Side-chain substitutions in a minibinder against a bacterial methyltransferase domain-containing protein

Target sequence: MSAQTPQQIVEGQRQDWNRVAGGWEKWDRFFDEQMAFLNHRLVADARLRSGMRVLDLGSGTGYPALLGAQTVGPNGSVIGLDLAEQMLAVARRKATALGLANVTFRTGDVTALPFDTNSFDAVTSRFCLMFLPEIPRAAAEIVRVLMPGSWVAAAIWSAPEKNPSIGLSMEAIKKVVELPPPDPTAPGIFRLAKPGDLAGMLQQAGLVDVTDQEFLAEWSYASADEYYTSLLEIAAPIQNLMATLSANHIQEVRRLITQAAIPFQRGNRITFPIAIRMVAARKPL

Starting binder, 86 residues: MLELVLRALRRLLRLAERVLEEFLRRKGIPRSDADITFWIEYRPFDEEADDEDSFSISIFVYVDYEDDRYFLYLRRRHGRVQIYVR

This is the structural model for those sequences.
Amino acid sequence: MSAQTPQQIVEGQRQDWNRVAGGWEKWDRFFDEQMAFLNHRLVADARLRSGMRVLDLGSGTGYPALLGAQTVGPNGSVIGLDLAEQMLAVARRKATALGLANVTFRTGDVTALPFDTNSFDAVTSRFCLMFLPEIPRAAAEIVRVLMPGSWVAAAIWSAPEKNPSIGLSMEAIKKVVELPPPDPTAPGIFRLAKPGDLAGMLQQAGLVDVTDQEFLAEWSYASADEYYTSLLEIAAPIQNLMATLSANHIQEVRRLITQAAIPFQRGNRITFPIAIRMVAARKPL
Amino acid sequence: MLELVLRALRRLLRLAERVLEEFLRRKGIPRSDADITFWIEYRPFDEEADDEDSFSISIFVYVDYEDDRYFLYLRRRHGRVQIYVR
Repeated sequence: MSAQTPQQIVEGQRQDWNRVAGGWEKWDRFFDEQMAFLNHRLVADARLRSGMRVLDLGSGTGYPALLGAQTVGPNGSVIGLDLAEQMLAVARRKATALGLANVTFRTGDVTALPFDTNSFDAVTSRFCLMFLPEIPRAAAEIVRVLMPGSWVAAAIWSAPEKNPSIGLSMEAIKKVVELPPPDPTAPGIFRLAKPGDLAGMLQQAGLVDVTDQEFLAEWSYASADEYYTSLLEIAAPIQNLMATLSANHIQEVRRLITQAAIPFQRGNRITFPIAIRMVAARKPL
Repeated sequence: MLELVLRALRRLLRLAERVLEEFLRRKGIPRSDADITFWIEYRPFDEEADDEDSFSISIFVYVDYEDDRYFLYLRRRHGRVQIYVR
């Protein structure tokens, strides 16, 4: 196993996110309904108000950027930045459907923002920063582009044991194939799960009034089969691993994943706990 | 369907108001000094269904007081109400 350069990591992620954009579009209403609370929390933590200029990092299929555009109104603006053009194509269709003229979605690299110093009244980021190969560089860019006194708010995943809907698939795959040991410093969905990691990086970059809070919620599926299907359609790492398996191994992984979901059945639905870290910080005056 | 949704919304709004009043009391925030915004979201799951399990209603409340912004939400979904206060 050889180390990848930051550029190689970014290119691989761009390809992966583009590949799953169709799945994210298919499941869009399902996840938007269940994640609406998070979008609103980010708007609150970043102190979005009418007239502000907002930068949203890792916009994906459009949230919280689209809510941000509604919040700041026609005299404000939002720029959504993501690596994956196919994800942003979905976001643009949503913006059109919502009649929003004050949001623009661009491709870009969060570690090298194509914006001037002191350009934004707020920054939001939902499930983006843990995937960056060079998080401190992104933190420095966030500080640079924020106006003095302005806020960044970010959401990242807490520990894997508090997010079984994400971790069960890897446990099932491990039973079928040998996987290399995890690298806790590599980009990944749980890279910033340790309390204080992102908060510390933001503080080291010069931000103040830093908060780091765990937010507990749930999300649910109509069945274990729905959970499995959604996972295969939205999770590029799982797709990558499944593409290496025989048809018999794929059937075994499906059986193991659906069986692992059964203990989370509540009534007629599969209901998973989720835990998210909400981190906010302010650029000093 | 409309009457069913409105009844669920009225119940959730009454609960949101009680939660908000308790939050303000605990924080020592006079309601007259706070700027309070309600945001309501209705999400149907199945257009053809006509029962309380065929939609969700969420109420998000922003409380602006001095330099702070607080956030509360209530969500009614699948016969359950979830309450969150920060």

The site on this methyltransferase domain-containing protein centers on a helical stretch carrying E33, A36, F37, H40, R41 and A44. Target loops add the positive charges of R47, R49, R266 and R269, and F215, E218 and S220 contribute from strand structure. The binder covers this surface with four strands and their adjoining loops.

Every gain, loss or unchanged result described here is a computational estimate, as is every structure, and none is measured. Each mutant is built on and compared with the current lead, which at first is the starting binder.

The first mutant combines Y62N and Y73L, and its predicted affinity is far lower. In the current lead, Y62 on the second strand hydrogen-bonds to target H40 and rests against both H40 and A44, while Y73 on the third strand lies on target F37. The mutant cannot be placed reliably on the target. Removing two rings probably leaves the helix poorly covered, though their separate shares are unknown.

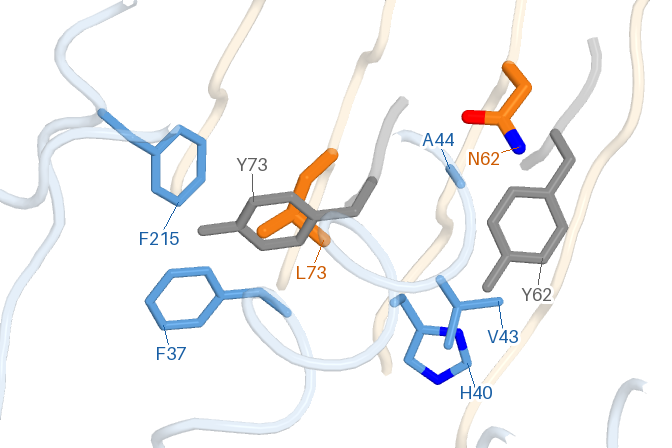
Y62N and Y73L, with old side chains in gray, new ones in orange, and target residues including F37, H40 and A44 in blue. In every panel, a dashed line is a polar contact in that particular model; the text counts only contacts that most of the models share.

E41L with R75P gives a poorer predicted binder. Binder E41 hydrogen-bonds to target H40, whereas binder R75 only grazes target E33, Q34 and E218. No dependable binding arrangement emerges for the mutant. Proline lacks the backbone NH that strands use to pair, so damage to the third strand is a plausible cause, but it cannot be separated from the loss of the glutamate.

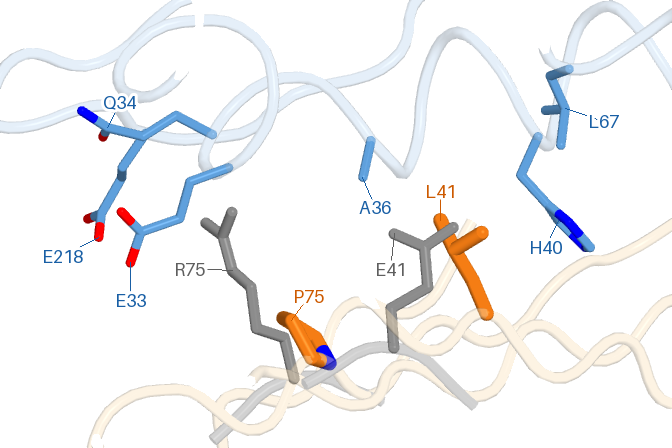
E41L and R75P with target E33, Q34, H40 and E218.

With Y73Q and R75G, predicted affinity is much lower. The ring that covers target F37 gives way to a polar amide, and the modelled complex is too uncertain to show new contacts. Glutamine may be a poor partner for phenylalanine, and the flexible glycine may also loosen the strand.

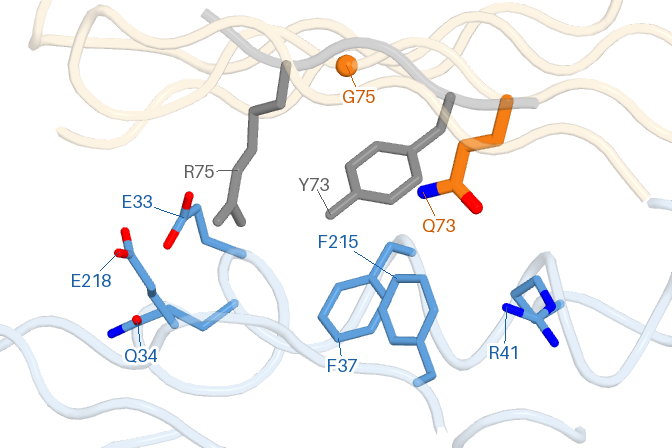
Y73Q and R75G with target E33, F37, F215 and E218.

Combining E41N, Y73W and H78G leaves predicted affinity about the same. Binder W73 lies on target F37 as the tyrosine does. Binder N41 gives up the hydrogen bond to target H40, and G78 loses the contact with target R269. Some packing by binder Y62 and R77 also disappears. Either these contacts matter little or the larger ring offsets their loss. The starting binder remains the current lead.

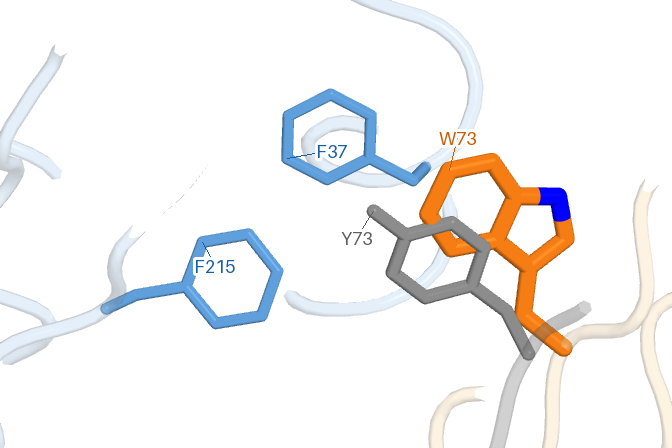
Y73W with target F37 and F215.

F71L makes a better predicted binder and becomes the current lead. On the third strand, leucine sits against target H40 and R41 just as phenylalanine does. The differences appear nearby, where binder D68 gains a backbone hydrogen bond to target R49 and binder R69 reaches target R47. The smaller hydrophobic side chain may let this end of the strand settle closer.

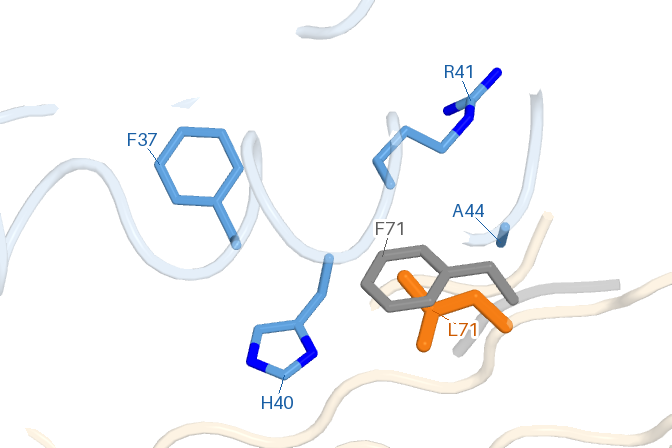
F71L with target F37, H40, R41 and A44.

The mutant carrying E41K and E66A is a far poorer predicted binder. It replaces one glutamate that hydrogen-bonds to target H40 and another, in a loop, that just brushes target R49. Its own contacts cannot be assigned with confidence. Both substitutions make the binder more positive, which may be costly at an arginine-rich site, but neither can be blamed alone.

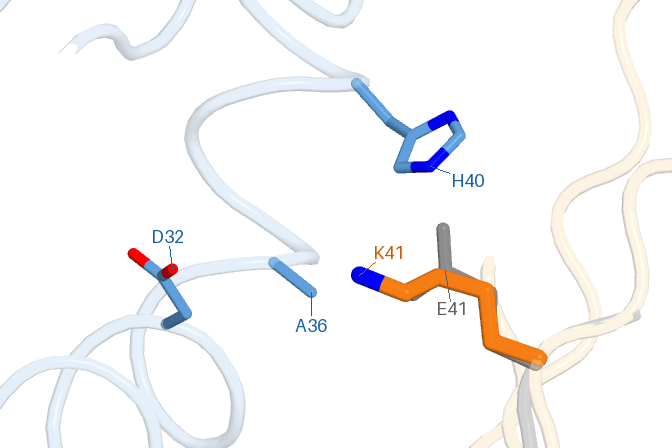
E41K, laid onto the earlier design's pose, with target D32, A36 and H40.

R43H together with S56N has little effect on predicted affinity. Histidine on the first strand keeps the packing against target E33, and asparagine on the second keeps the hydrogen bond to it, so each takes over its predecessor's role. Binder F45 loses touch with target E33, and the salt bridge from binder R80 to target E218 opens, at no evident net cost. The pair is not kept.

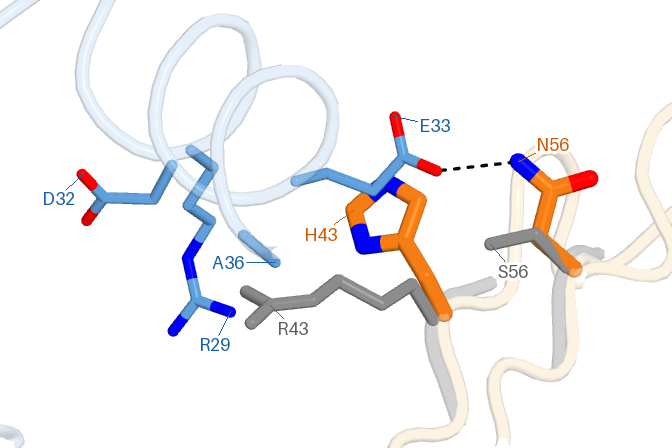
R43H and S56N with target R29, D32, E33 and A36.

Predicted affinity is higher with R43Y, which joins the current lead. Both arginine and tyrosine lean on target E33, so the contacts alone do not explain the gain. Tyrosine's broad ring and preference for strands may help, in a way not seen with the smaller histidine in the preceding pair.

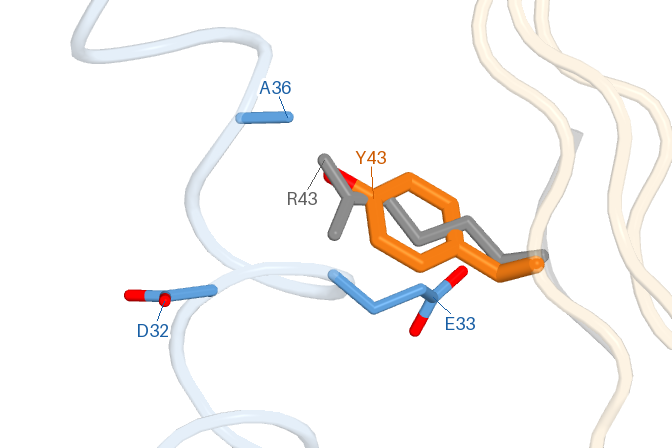
R43Y with target D32, E33 and A36.

R69M and H78F together yield a better predicted binder, and both are carried forward. On the third strand, methionine gives up arginine's hydrogen bond to the backbone of target L48, but keeps contact with target A44 and R47 and adds R49. In the loop, phenylalanine stays against target R269 without histidine's hydrogen bond. Binder Y43 also reaches target D32. Uncharged, hydrophobic side chains may suit these positions because they can lie along the target's arginines without repulsion, although the credit cannot be divided.

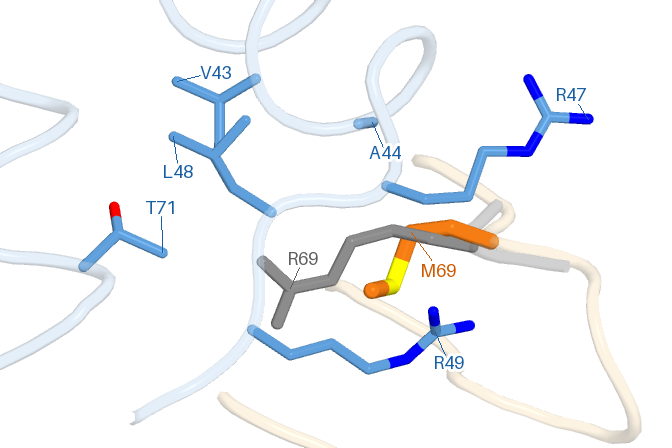
R69M with target A44, R47, L48 and R49.

W39H leaves predicted affinity essentially unchanged and is not adopted. Tryptophan on the first strand spans target H40, L67 and Q70, while histidine touches only H40. The extra reach of the large ring appears to add little here.

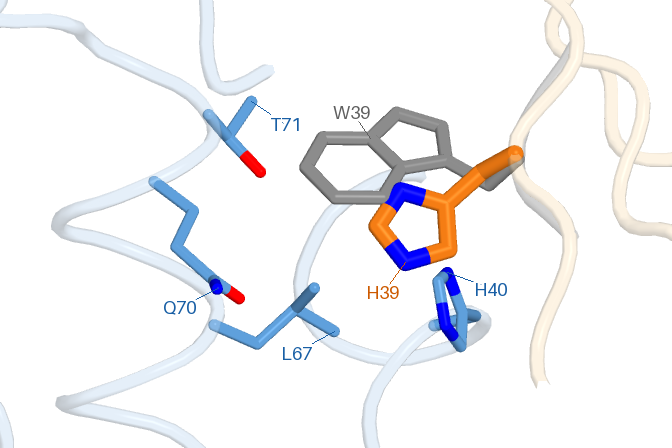
W39H with target H40, L67, Q70 and T71.

For the combination of S58Q, Y73W and R86D, predicted affinity is higher, and this mutant becomes the current lead. Binder S58 on the second strand has no lasting contact, but the longer glutamine hydrogen-bonds to both the backbone and side chain of target E33. Binder W73 stays on target F37, which binder L71 and Y84 now touch as well. At the binder's C-terminus, R86 pairs with target D45 but sits near the like charges of target R41 and R47, whereas aspartate forms a salt bridge with that R41. The added hydrogen bonds and better charge matching are plausible contributors, but none of the three substitutions is tested alone.

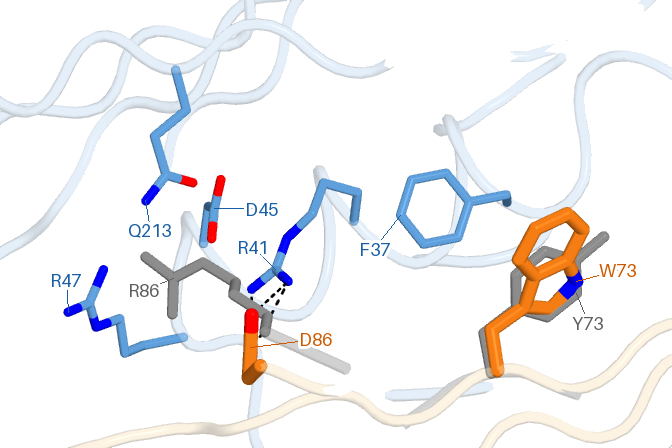
R86D and Y73W with target F37, R41, D45 and R47.

R77I is neither a better nor a poorer predicted binder. Arginine on the third strand forms a salt bridge with target E33 and hydrogen-bonds to target Q34 and the backbone of E218, while isoleucine scarcely reaches E33. The contacts do not explain why so much can be lost, though polar interactions often repay little more than the cost of shedding water.

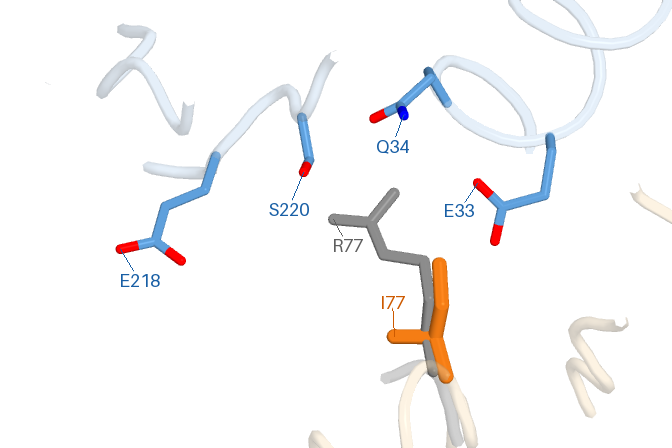
R77I with target E33, Q34, E218 and S220.

Predicted affinity also holds steady with P44V and R77K. Lysine preserves the salt bridge to target E33 and the hydrogen bond to Q34, but not the link to E218. On the first strand, valine makes a backbone hydrogen bond to target R29, which proline only skims, and binder Y43 gains one to the backbone of target D32. The exchange brings no clear benefit, and the current lead stays.

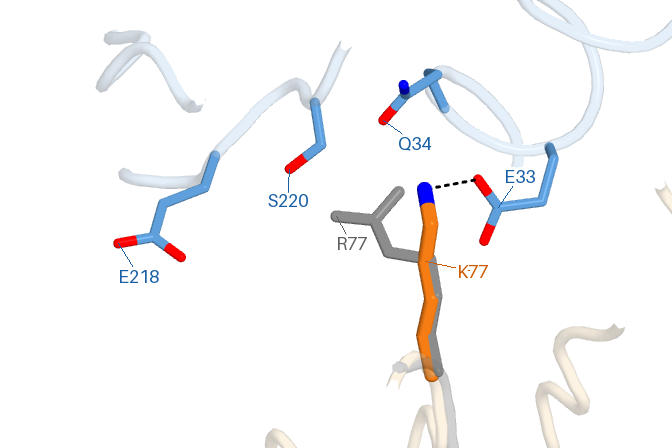
R77K with target E33, Q34, E218 and S220.

E41F gives a comparable predicted binder and is not kept. Phenylalanine rests on target H40 without glutamate's hydrogen bond, and binder D64 gains packing against target R49. That hydrogen bond therefore seems dispensable, which suggests that its loss alone does not account for the earlier mutants containing E41L or E41K.

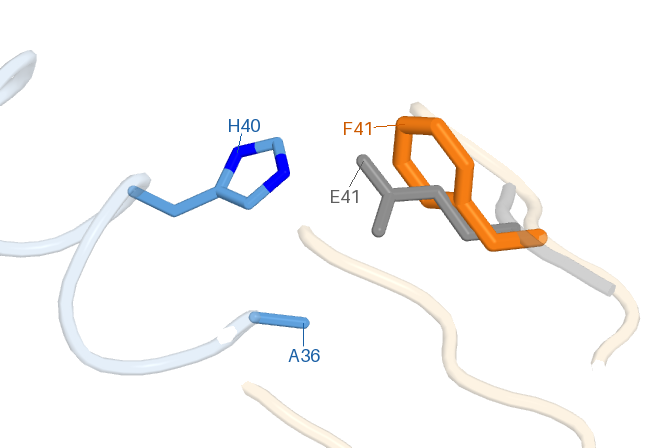
E41F with target A36 and H40.

With Y84N, predicted affinity is about level. Tyrosine on the fourth strand touches target F37 and F215 and hydrogen-bonds to target R41, and asparagine retains only the F215 contact. Binder L71 also leaves target F37, while binder Y62 gains a hydrogen bond to the backbone of target H40, which may partly compensate. The current lead keeps its tyrosine.

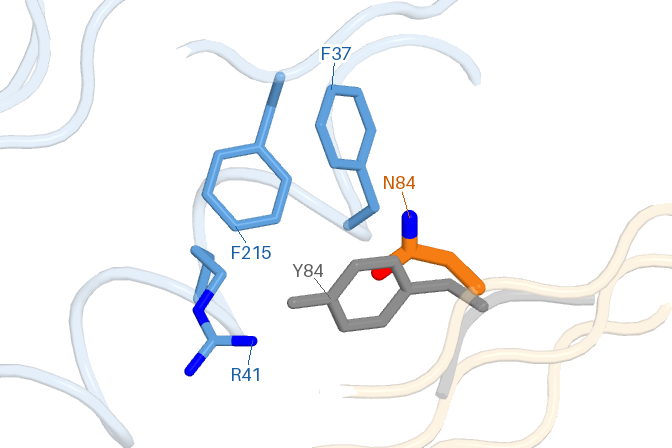
Y84N with target F37, R41 and F215.

M69G is a poorer predicted binder. Methionine lies against target A44 and R49, and glycine makes no sustained contact with the target. This single substitution suggests that a side chain is useful here, whether for packing, for keeping the third strand in shape, or both.

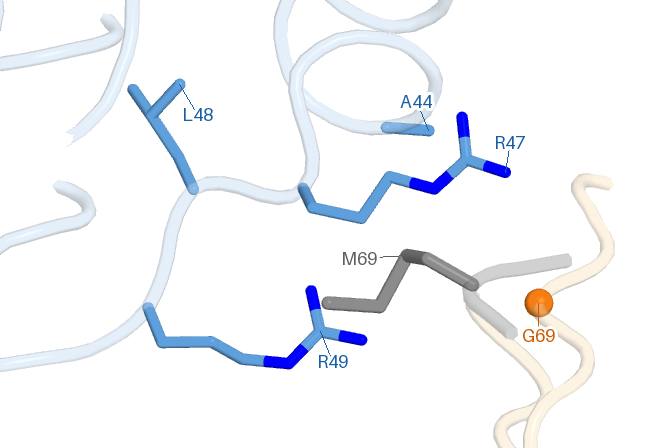
M69G with target A44, R47, L48 and R49.

W73F makes no appreciable difference to predicted affinity and is not adopted. Phenylalanine still covers target F37, although binder L71 and Y84 lose their contacts with it and binder E41 no longer presses against target H40. An aromatic ring at this position seems to matter more than its exact size.

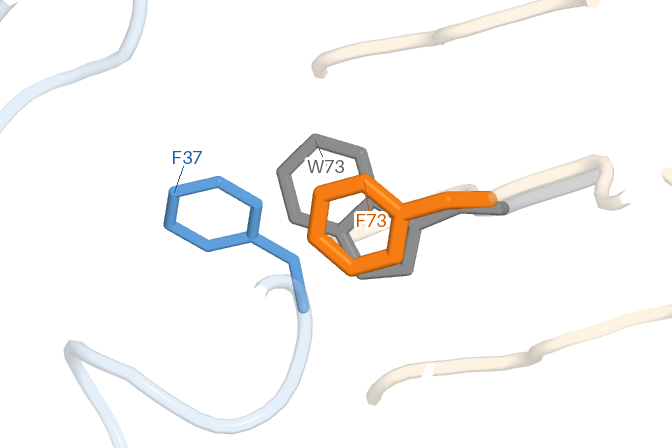
W73F with target F37.

The best design overall carries R43Y, S58Q, R69M, F71L, Y73W, H78F and R86D. It is a far better predicted binder than the start, and its interface is modelled with confidence.

Final binder sequence: MLELVLRALRRLLRLAERVLEEFLRRKGIPRSDADITFWIEYYPFDEEADDEDSFSIQIFVYVDYEDDMYLLWLRRRFGRVQIYVD

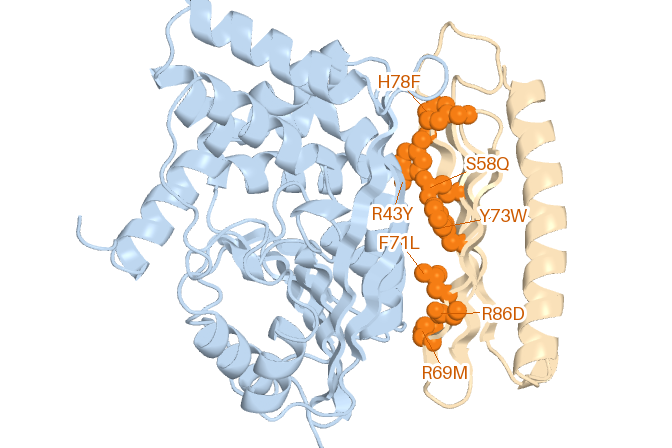
The whole final complex, with the target in pale blue, the binder in pale orange and the side chains that differ from the start as orange spheres.

The predictions favor a sheet that lays hydrophobic side chains over target F37, H40 and A44. On the binder, that means leucine in preference to phenylalanine at 71, a packing side chain such as methionine at 69, and an aromatic ring at 73. Binder F60 and Y62 complete this patch, though F60 is never varied and Y62 changes only in a pair. Beside target E33, tyrosine is favored over arginine at binder position 43. Binder Q58 bonding to target E33, F78 against target R269 and D86 opposite target R41 are also favored, but only on the evidence of combined substitutions.

Binder positions 39, 41, 77 and 84 each accept a quite different side chain with little predicted effect. The clearest thing to avoid is glycine at binder position 69. With less certainty about the individual causes, the predictions also disfavor stripping the rings from binder positions 62 and 73, placing proline or glycine at 75, and making the binder more positive where it faces this arginine-rich surface.